The target is a bacterial PIN domain-containing protein.

Target sequence: MPGLSVVLDTSVLVLGLAYPASIPGHIINAWRQSALNVVLSHYILDEMIRVLPRLSRIQMTPAEIRDLANSFMFLADVVEPQGSQDSNLRDSGDQPVLLTLITAQTDYLVTGDKDLLALARDYPIVTPAEFWSRHGE

Starting minibinder sequence: SKEMKDIVKAAKELYEEAEKLFKKAEKKPLSEKDQKELEKIKKDLEELKKAIEDFEKLVEENPDVLVDNPEFSDIFVNIMSGLFKTILTLEDL

Co-folded model of the target and the binder:
């Protein structure tokens, strides 16, 4: 897996934190161990910050969530999505995530979102299980 | 399973309903009819969260389910993606 670059969407980040033994959890662990290069955008980080306190399984104070977000900004490459939206993407709320992939030109976008995955013919978009099957240990 | 597929469908439909109201609110203030629909969406969100809680208990009691079942793991990520999108959309209203 060395040298691979990925964008992780919000659900992968949040579920990896909430369920460390899950496939998203293994992806986060690989990232923390420097086995994977992760690219994020402020859009994805903002969604994570907003969602984390809504989950009872996540027992983090606002200060701890802010510290986590800061550590992710240090560990990841943070890019600002740029470019034209893709009209084939049904959910306009997903456009900033797709543009993060396009801007960063990572090897993959890892997501469970079916609207993003519907574009897998044109973009390297995979599920967490597909990614882990190909590249996980 | 059929139960997981029903939850996936419910999460997607609920998000689409919330997005529809959000787009209306961007153009003009929501009507009384739209406010009633918003309250129904909030109620349906709580029902979805309860259905997910039963699912989460299954995972807690059988932690290997997420590790041993990649397809199950992906479906769970998809369900939670829909839940998170709904929560964020309702926040923005």
């Amino acid at each position: 897996m060395p040298g691979l670059s990925v964008v992780l969407d919000t659900s992968v980040l949040v579920l990896g934190l909430a369920y460390p033994a899950s496939i998203p959890g293994h992806i986060i662990n690989a990232w923390r161990q420097s086995a994977l290069n992760v690219v994020l955008s402020h859009y994805i980080l903002d969604e994570m910050i907003r969602v984390l306190p809504r989950l009872s399984r996540i027992q983090m104070t606002p200060a701890e969530i802010r510290d986590l977000a800061n550590s992710f900004m240090f560990l990841a490459d943070v890019v600002e999505p740029q470019g034209s939206q893709d009209s084939n993407l049904r959910d306009s709320g997903d456009q900033p995530v797709l543009l993060t992939l396009i801007t960063a030109q990572t090897d993959y976008l890892v997501t469970g979102d079916k609207d993003l995955l519907a574009l897998a013919r044109d973009y390297p978009i995979v599920t967490p299980a597909e990614f882990w099957s190909r590249h996980g240990e | 399973s059929k139960e997981m597929k029903d939850i996936v469908k419910a999460a997607k439909e609920l998000y689409e309903e919330a997005e529809k109201l959000f787009k209306k609110a961007e153009k003009k203030p929501l009507s009384e009819k739209d406010q009633k629909e918003l309250e129904k969406i909030k109620k349906d969100l709580e029902e979805l969260k309860k259905a997910i809680e039963d699912f989460e208990k299954l995972v807690e009691e059988n932690p290997d389910v997420l590790v041993d079942n990649p397809e199950f793991s992906d479906i769970f990520v998809n369900i939670m993606s829909g839940l998170f999108k709904t929560i964020l959309t309702l926040e923005d209203l």

None of these binders has been made or assayed, so every structure and every effect on binding is a computed prediction.

In round 1, N78->S raises predicted binding. In the starting design, N78 on helix 3 of the binder rests against target K114, whereas the shorter serine only grazes target G112 and K114. No new interaction accounts for the gain, so the contacts leave its cause open. The mutation is kept, and this variant becomes the working design.

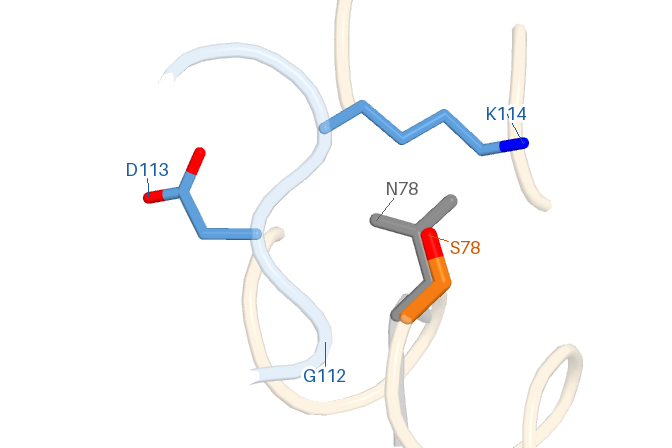
N78->S near target G112, D113 and K114, with the old side chain in gray, the new one in orange and target residues in blue. Only one of the repeated predictions is pictured each time, with dashes for its possible hydrogen bonds; the text goes by what most predictions agree on, which may be fewer bonds.

With A11->M/E17->L/M80->F introduced in round 2, the predicted affinity for the target rises sharply. On binder helix 1, position 11 has no stable target contact before or after, but L17 lies against target R54, where the glutamate had no lasting partner. On helix 3, F80 takes over the methionine's contact with target L15. Elsewhere, binder E3 and D6 gain salt bridges to target R57 and binder I7 meets target Y19, while binder K12 and Y15 lose their respective contacts with target D115 and D91.

Leucine can cover the aliphatic stem of an arginine, and phenylalanine offers a leucine a broad, rigid nonpolar face. Better packing and a reseated helix 1 are therefore plausible causes, although no single mutation can be credited. All three are carried forward.

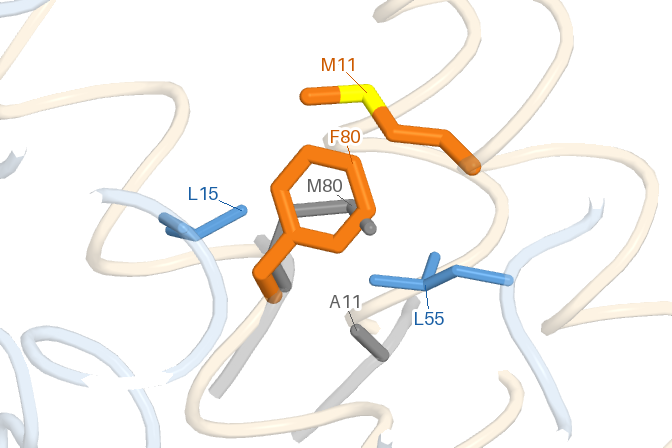
M80->F and A11->M with target L15 and L55.

Round 3 tests E16->K/D68->E/D92->K, for which the computed binding is much weaker. Binder position 16 makes no stable contact either way, and loop residue 68 loses its light touch on target A21, S22, I23 and H26. Binder K92 gives up the aspartate's salt bridge to target R50, and helix 1 loses its bridges to target R57. Reversing a charge that faced an arginine may contribute, but this round does not isolate it. The set is discarded.

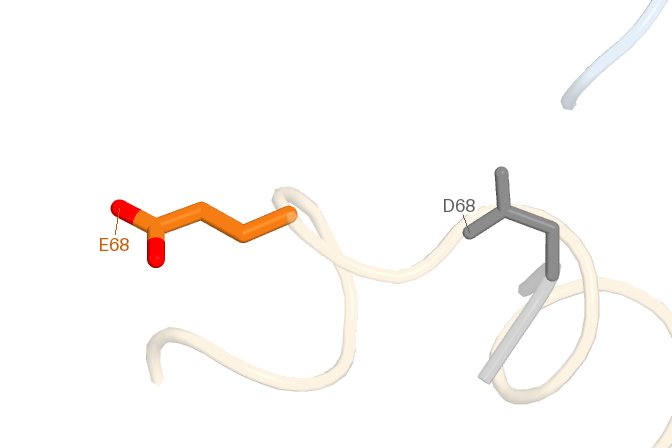
D68->E, with the old binder laid onto the new pose and no target residue near enough to draw.

In round 4, E91->Q leaves the predicted affinity about as it is. Binder E91, near the end of helix 3, forms salt bridges with target R50 and R54, and the glutamine keeps a hydrogen bond to R50. A neutral polar group thus appears sufficient here. The working design retains E91.

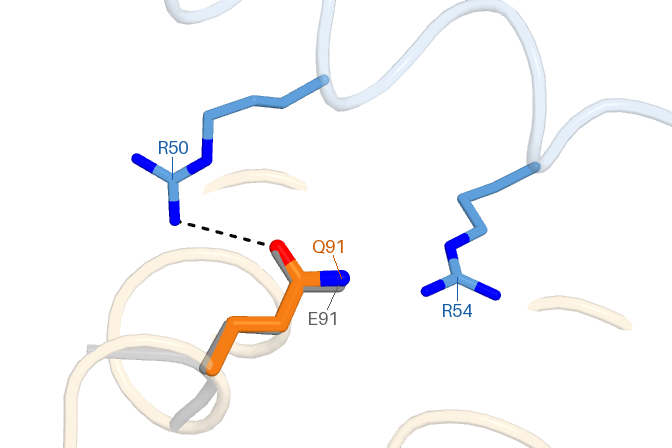
E91->Q with target R50 and R54.

Relative to the working design, I7->L in round 5 does not appreciably alter the modelled association. Either side chain on binder helix 1 sits against target Y19, suggesting that the ring accepts both branching patterns. The mutation is not kept.

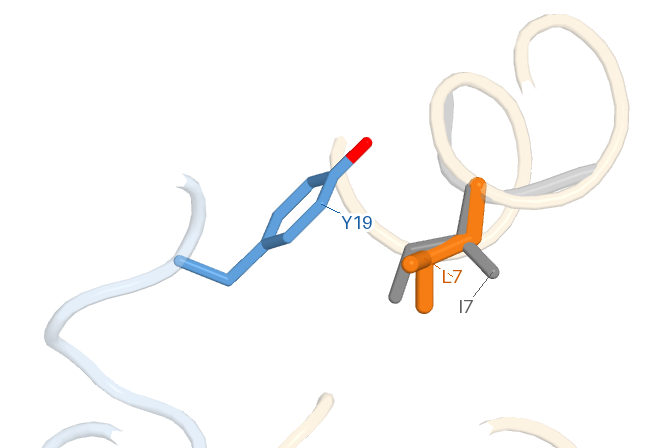
I7->L beside target Y19.

Judged against the working design, K40->Q/D74->I/S81->Y in round 6 confers greatly diminished predicted binding. The variant cannot be placed reliably on the target, so its contacts are unknown. Beforehand, binder K40 hydrogen-bonds to the backbone of target R90, binder D74 hydrogen-bonds to target T127 and the A129 backbone, and binder S81 skims target D9, S11, G112 and D113. Isoleucine cannot reproduce the aspartate's bonds, and tyrosine might crowd its polar surroundings, but neither idea is tested separately. All three are dropped.

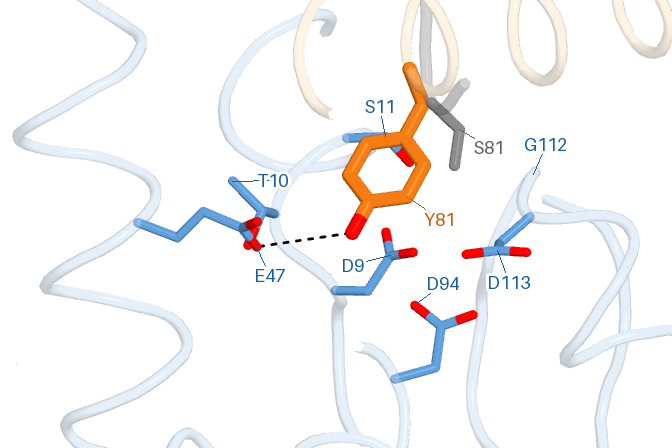
S81->Y among target residues including D9, S11, G112 and D113.

In round 7, A10->V/D44->Y/S81->Q keeps predicted binding roughly steady. Binder V10, like the alanine, only brushes the target around Y19 and L55. On helix 2, Y44 forfeits the aspartate's salt bridge to target R90, while on helix 3, Q81 reaches far enough to hydrogen-bond to target S11 and rest against D113. The gains and losses may cancel, or each may matter little. The working design is unchanged.

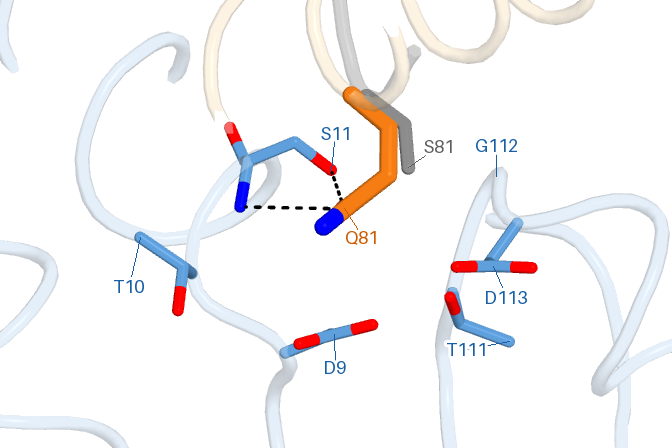
S81->Q with target D9, S11, D113 and their neighbors.

With D6->Y introduced in round 8, the expected affinity holds about level. Binder D6 hydrogen-bonds to target Y19 and pairs with target R57, whereas the tyrosine makes only glancing contact with them. The aspartate's interactions seem dispensable, perhaps because binder E3 still engages the same arginine. The tyrosine is not adopted.

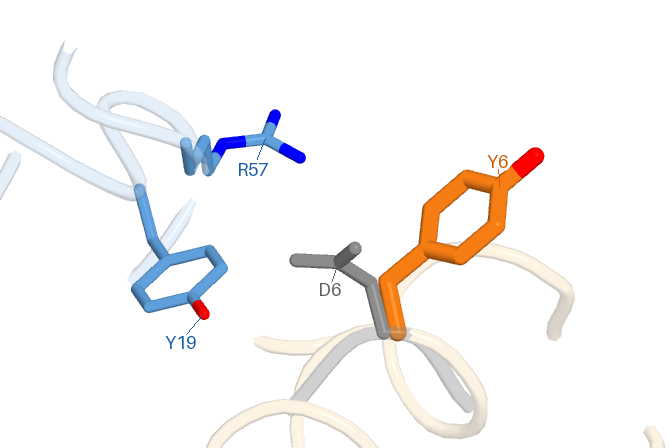
D6->Y with target Y19 and R57.

For E3->D/I7->L/K40->E in round 9, the computed binding is essentially unaltered. Binder D3 preserves the salt bridge to target R57 and, along with L7, leans on target Y19. Binder E40 turns a like-charge encounter with target R90 into a salt bridge. Meanwhile, binder D74 loses its bond to the target A129 backbone and binder V77 leaves target P24, which may offset any benefit from the better charge match. None of the three is retained.

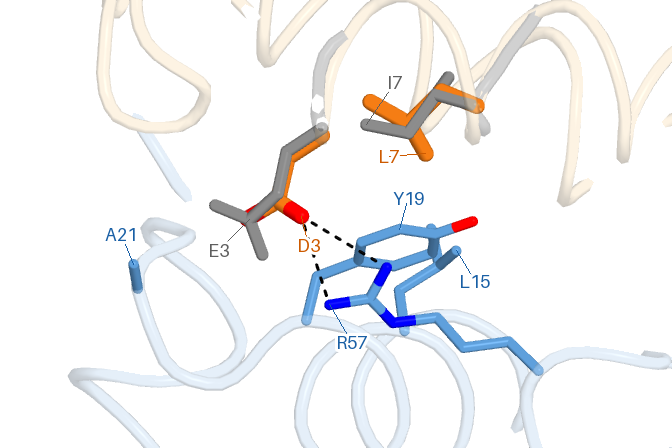
E3->D and I7->L with target L15, Y19, A21 and R57.

In round 10, E16->K/S73->D/D92->E markedly weakens the predicted affinity. Binder K16 has no stable partner, binder D73 adds a hydrogen bond to the backbone of target I23 while staying against that residue, and binder E92 still pairs with target R50. The binder as a whole shifts, however. Its E3, D6 and I7 lose contacts with target R57 and Y19, its Y15 returns to target D91, and its E19 comes close to that same acid. Round 3 also changes positions 16 and 92 and shows a similar rearrangement of helix 1, which casts suspicion on them without separating them. The set is rejected.

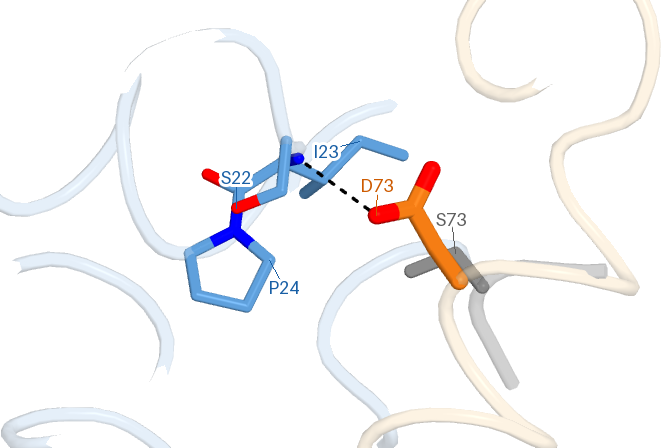
S73->D with target S22, I23 and P24.

Compared with the working design, K40->E alone in round 11 makes little difference to the modelled association. The lysine on binder helix 2 bonds to the backbone of target R90 while lying near its positive charge. The glutamate finds no lasting contact this time, so the salt bridge of round 9 does not appear to be a robust feature. K40 stays.

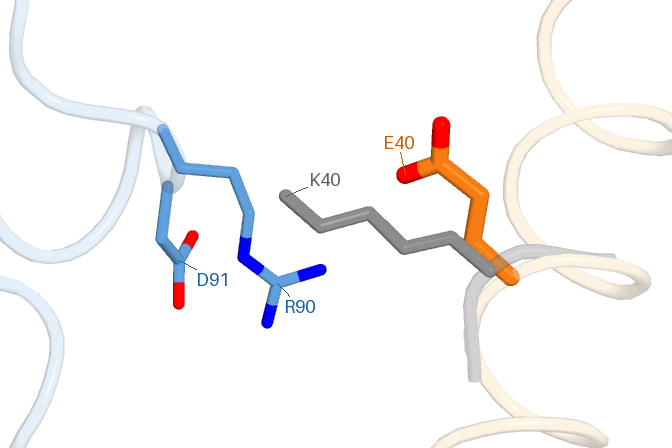
K40->E near target R90 and D91.

Set against the working design, I7->D/D68->V/S81->N in round 12 confers diminished predicted binding. Binder D7 still lies on target Y19, but the salt bridges from binder E3 and D6 to target R57 disappear. Binder V68 remains at the fringe of the interface, and binder N81 gains hydrogen bonds to target S11 and D113. A carboxylate is a poorer partner than isoleucine for an aromatic face, which could outweigh the new bonds, though the mutations are not resolved individually. They are discarded.

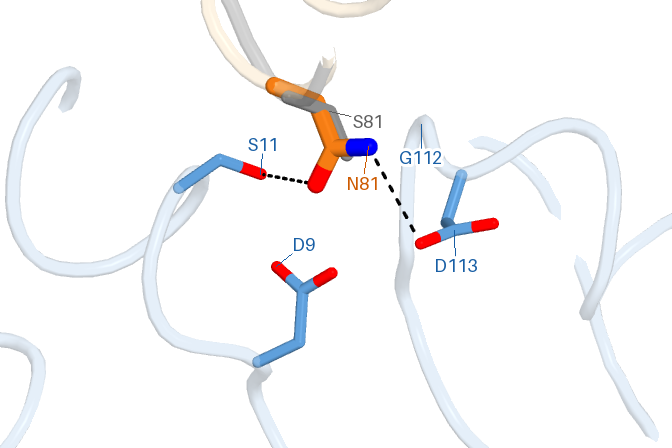
S81->N with target D9, S11, G112 and D113.

In round 13, S73->N keeps predicted binding about the same. Like the serine, the asparagine on binder helix 3 contacts target I23, and it adds a hydrogen bond to that residue's backbone. Neighboring binder D74 loses its bond to the backbone of target A129, so the exchange may be an even one. The working design keeps S73.

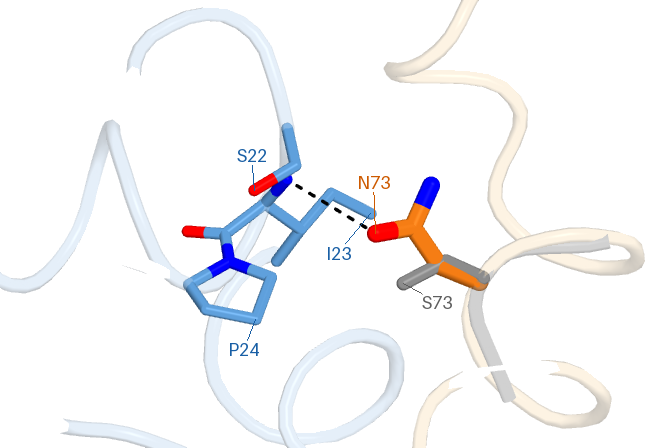
S73->N with target S22, I23 and P24.

With D44->E/P70->L/K85->W introduced in round 14, the predicted affinity falls steeply. Binder E44 fails to hold the salt bridge to target R90, while binder L70 sits more fully on target I23 and A129 than the proline does. Binder K85 forms salt bridges into an acidic cluster of target D91, D94, D113 and D115, whereas the tryptophan merely grazes target E47 and D91. A bulky, largely nonpolar ring at this charged site is a plausible liability, but the other mutations may share the blame. The set is not carried forward.

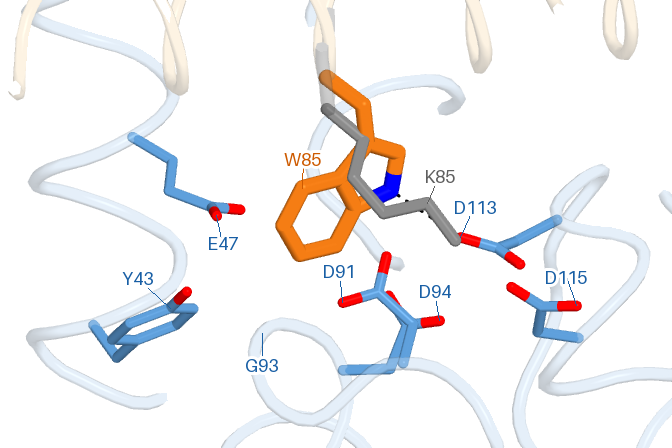
K85->W among target residues including E47, D91, D94, D113 and D115.

For D92->E alone in round 15, the computed binding is far weaker. The glutamate at the end of binder helix 3 preserves the salt bridge to target R50, and binder K40 moves away from target R90. That separation is harmless in round 11, so the contacts do not explain the drop. Since lysine here also accompanies a large loss, the short reach of aspartate may matter beyond its charge. This mutation could also suffice to account for round 10. D92 is retained.

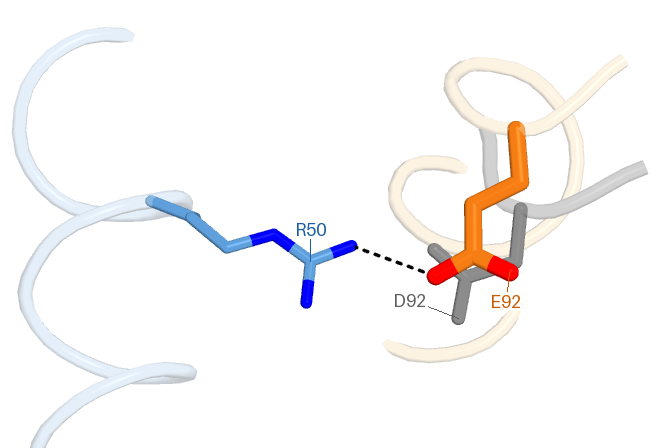
D92->E beside target R50.

In round 16, E3->M/D6->S/K85->R leaves the expected affinity much as it is. Binder M3 lies against target Y19 and R57 and binder S6 only brushes them, so the salt bridges to R57 are gone. Binder R85 stays in the acidic region, now pairing with target E47 and D94 and hydrogen-bonding to target Y43 and the G93 backbone. Arginine appears to be a workable substitute for lysine in this combination. The working design stands.

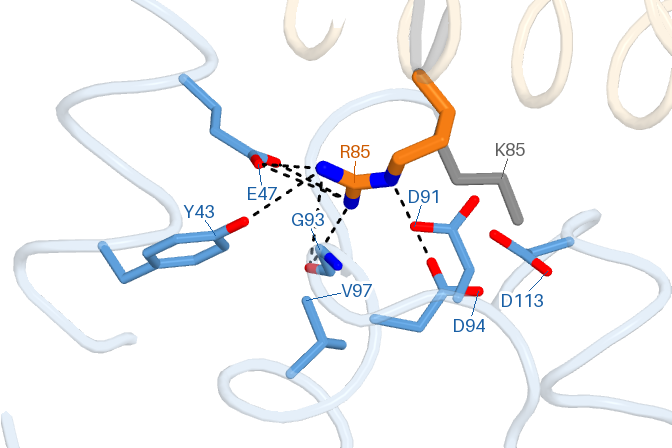
K85->R among target residues including Y43, E47, D91, G93 and D94.

Relative to the working design, D6->L/E47->R/S78->K in round 17 does not noticeably change the modelled association. Binder L6 gives up the polar contacts with target Y19 and R57. On binder helix 2, R47 brings a positive charge near target K114, where the glutamate had no stable contact. Binder K78 rests on target G112, which the serine only skims. Tolerance of lysine here suggests that small size alone does not explain round 1. These mutations are not kept.

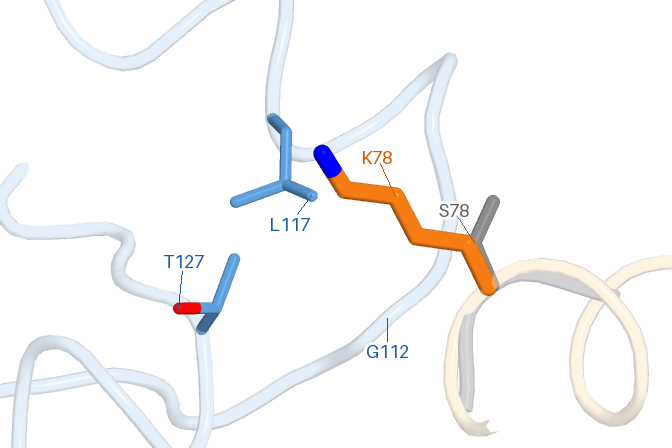
S78->K with target G112, L117 and T127.

Judged against the working design, K40->I in round 18 confers no clear change in predicted binding. Isoleucine removes the hydrogen bond to the backbone of target R90, along with the nearby like charge, and makes no stable contact of its own. Together with the glutamate variants, this suggests that binder position 40 contributes little on balance. The lysine remains.

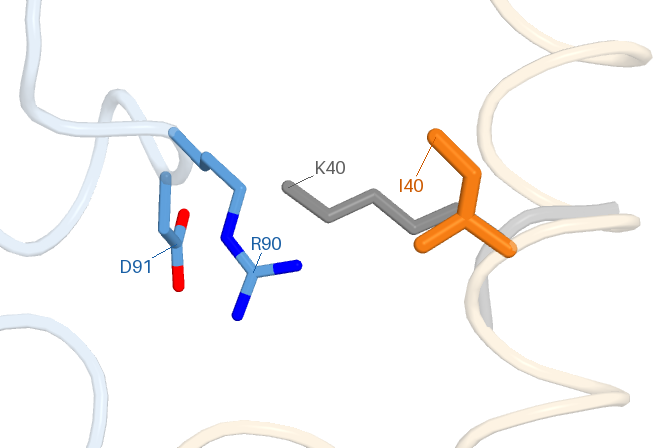
K40->I near target R90 and D91.

In round 19, V67->Q/S81->H/K85->G holds predicted binding roughly steady. Binder loop residue Q67 keeps the valine's contacts with target A21 and S22, reaches target Y19 and bonds to the S22 backbone. Binder H81 gains hydrogen bonds to target S11 and D113, while G85 abandons the lysine's salt bridges. The new bonds may compensate for that loss. Because the lysine can be removed here, its missing charge may not be the whole explanation for round 14. The set is not adopted.

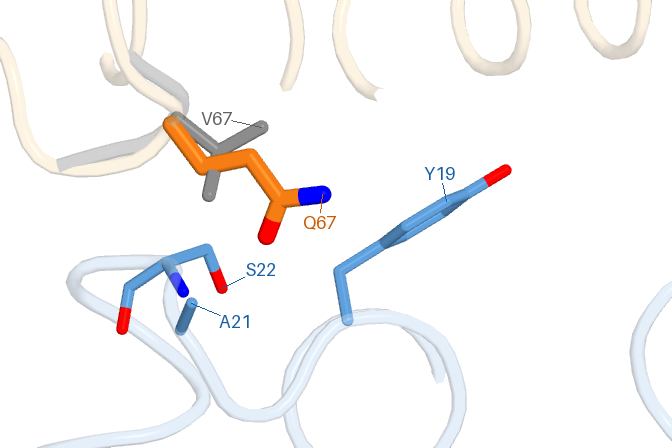
V67->Q with target Y19, A21 and S22.

The best design overall is that of round 2, which carries A11->M/E17->L/N78->S/M80->F. It is predicted to bind far better than the starting design, and its interface is modelled with confidence.

Final sequence: SKEMKDIVKAMKELYELAEKLFKKAEKKPLSEKDQKELEKIKKDLEELKKAIEDFEKLVEENPDVLVDNPEFSDIFVSIFSGLFKTILTLEDL

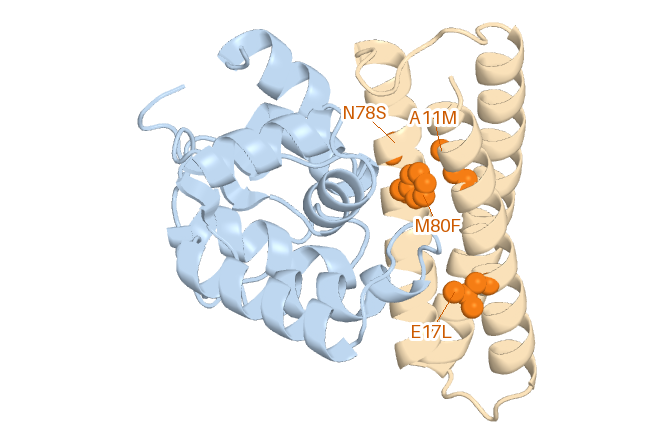
The final complex, with the target in pale blue, the binder in pale orange and side chains that differ from the start as orange spheres.

The predictions favor a binder whose helix 3 presents a nonpolar face to the target. Binder V77 and F80 cover target L15, binder F84 meets target S11, V14 and V51, and binder L88 lies on target E47, R50 and V51. Helix 1 extends this surface, with binder I7 or L7 on target Y19 and binder L14 and L17 on target R54. M11, L17 and F80 are supported as a group and S78 on its own, while the roles of binder positions 14, 77, 84 and 88 rest on modelled contacts alone.

Around this core, the predictions favor aspartate specifically at binder position 92, facing target R50, and accept glutamate or glutamine at 91. With less certainty, they favor keeping binder D74 against target T127 and A129. Lysine or arginine at binder position 85 suits the target's acidic cluster, although glycine is tolerated alongside new hydrogen bonds elsewhere. Binder positions 3, 6 and 40 are permissive, and extra hydrogen bonds from 73 or 81 bring no net predicted gain in the variants tried. The clearest thing to avoid is replacing binder D92, even with glutamate. An acid at binder position 7, a nonpolar residue at 74, tyrosine at 81 and tryptophan at 85 also warrant caution, though each appears only in combination with other mutations.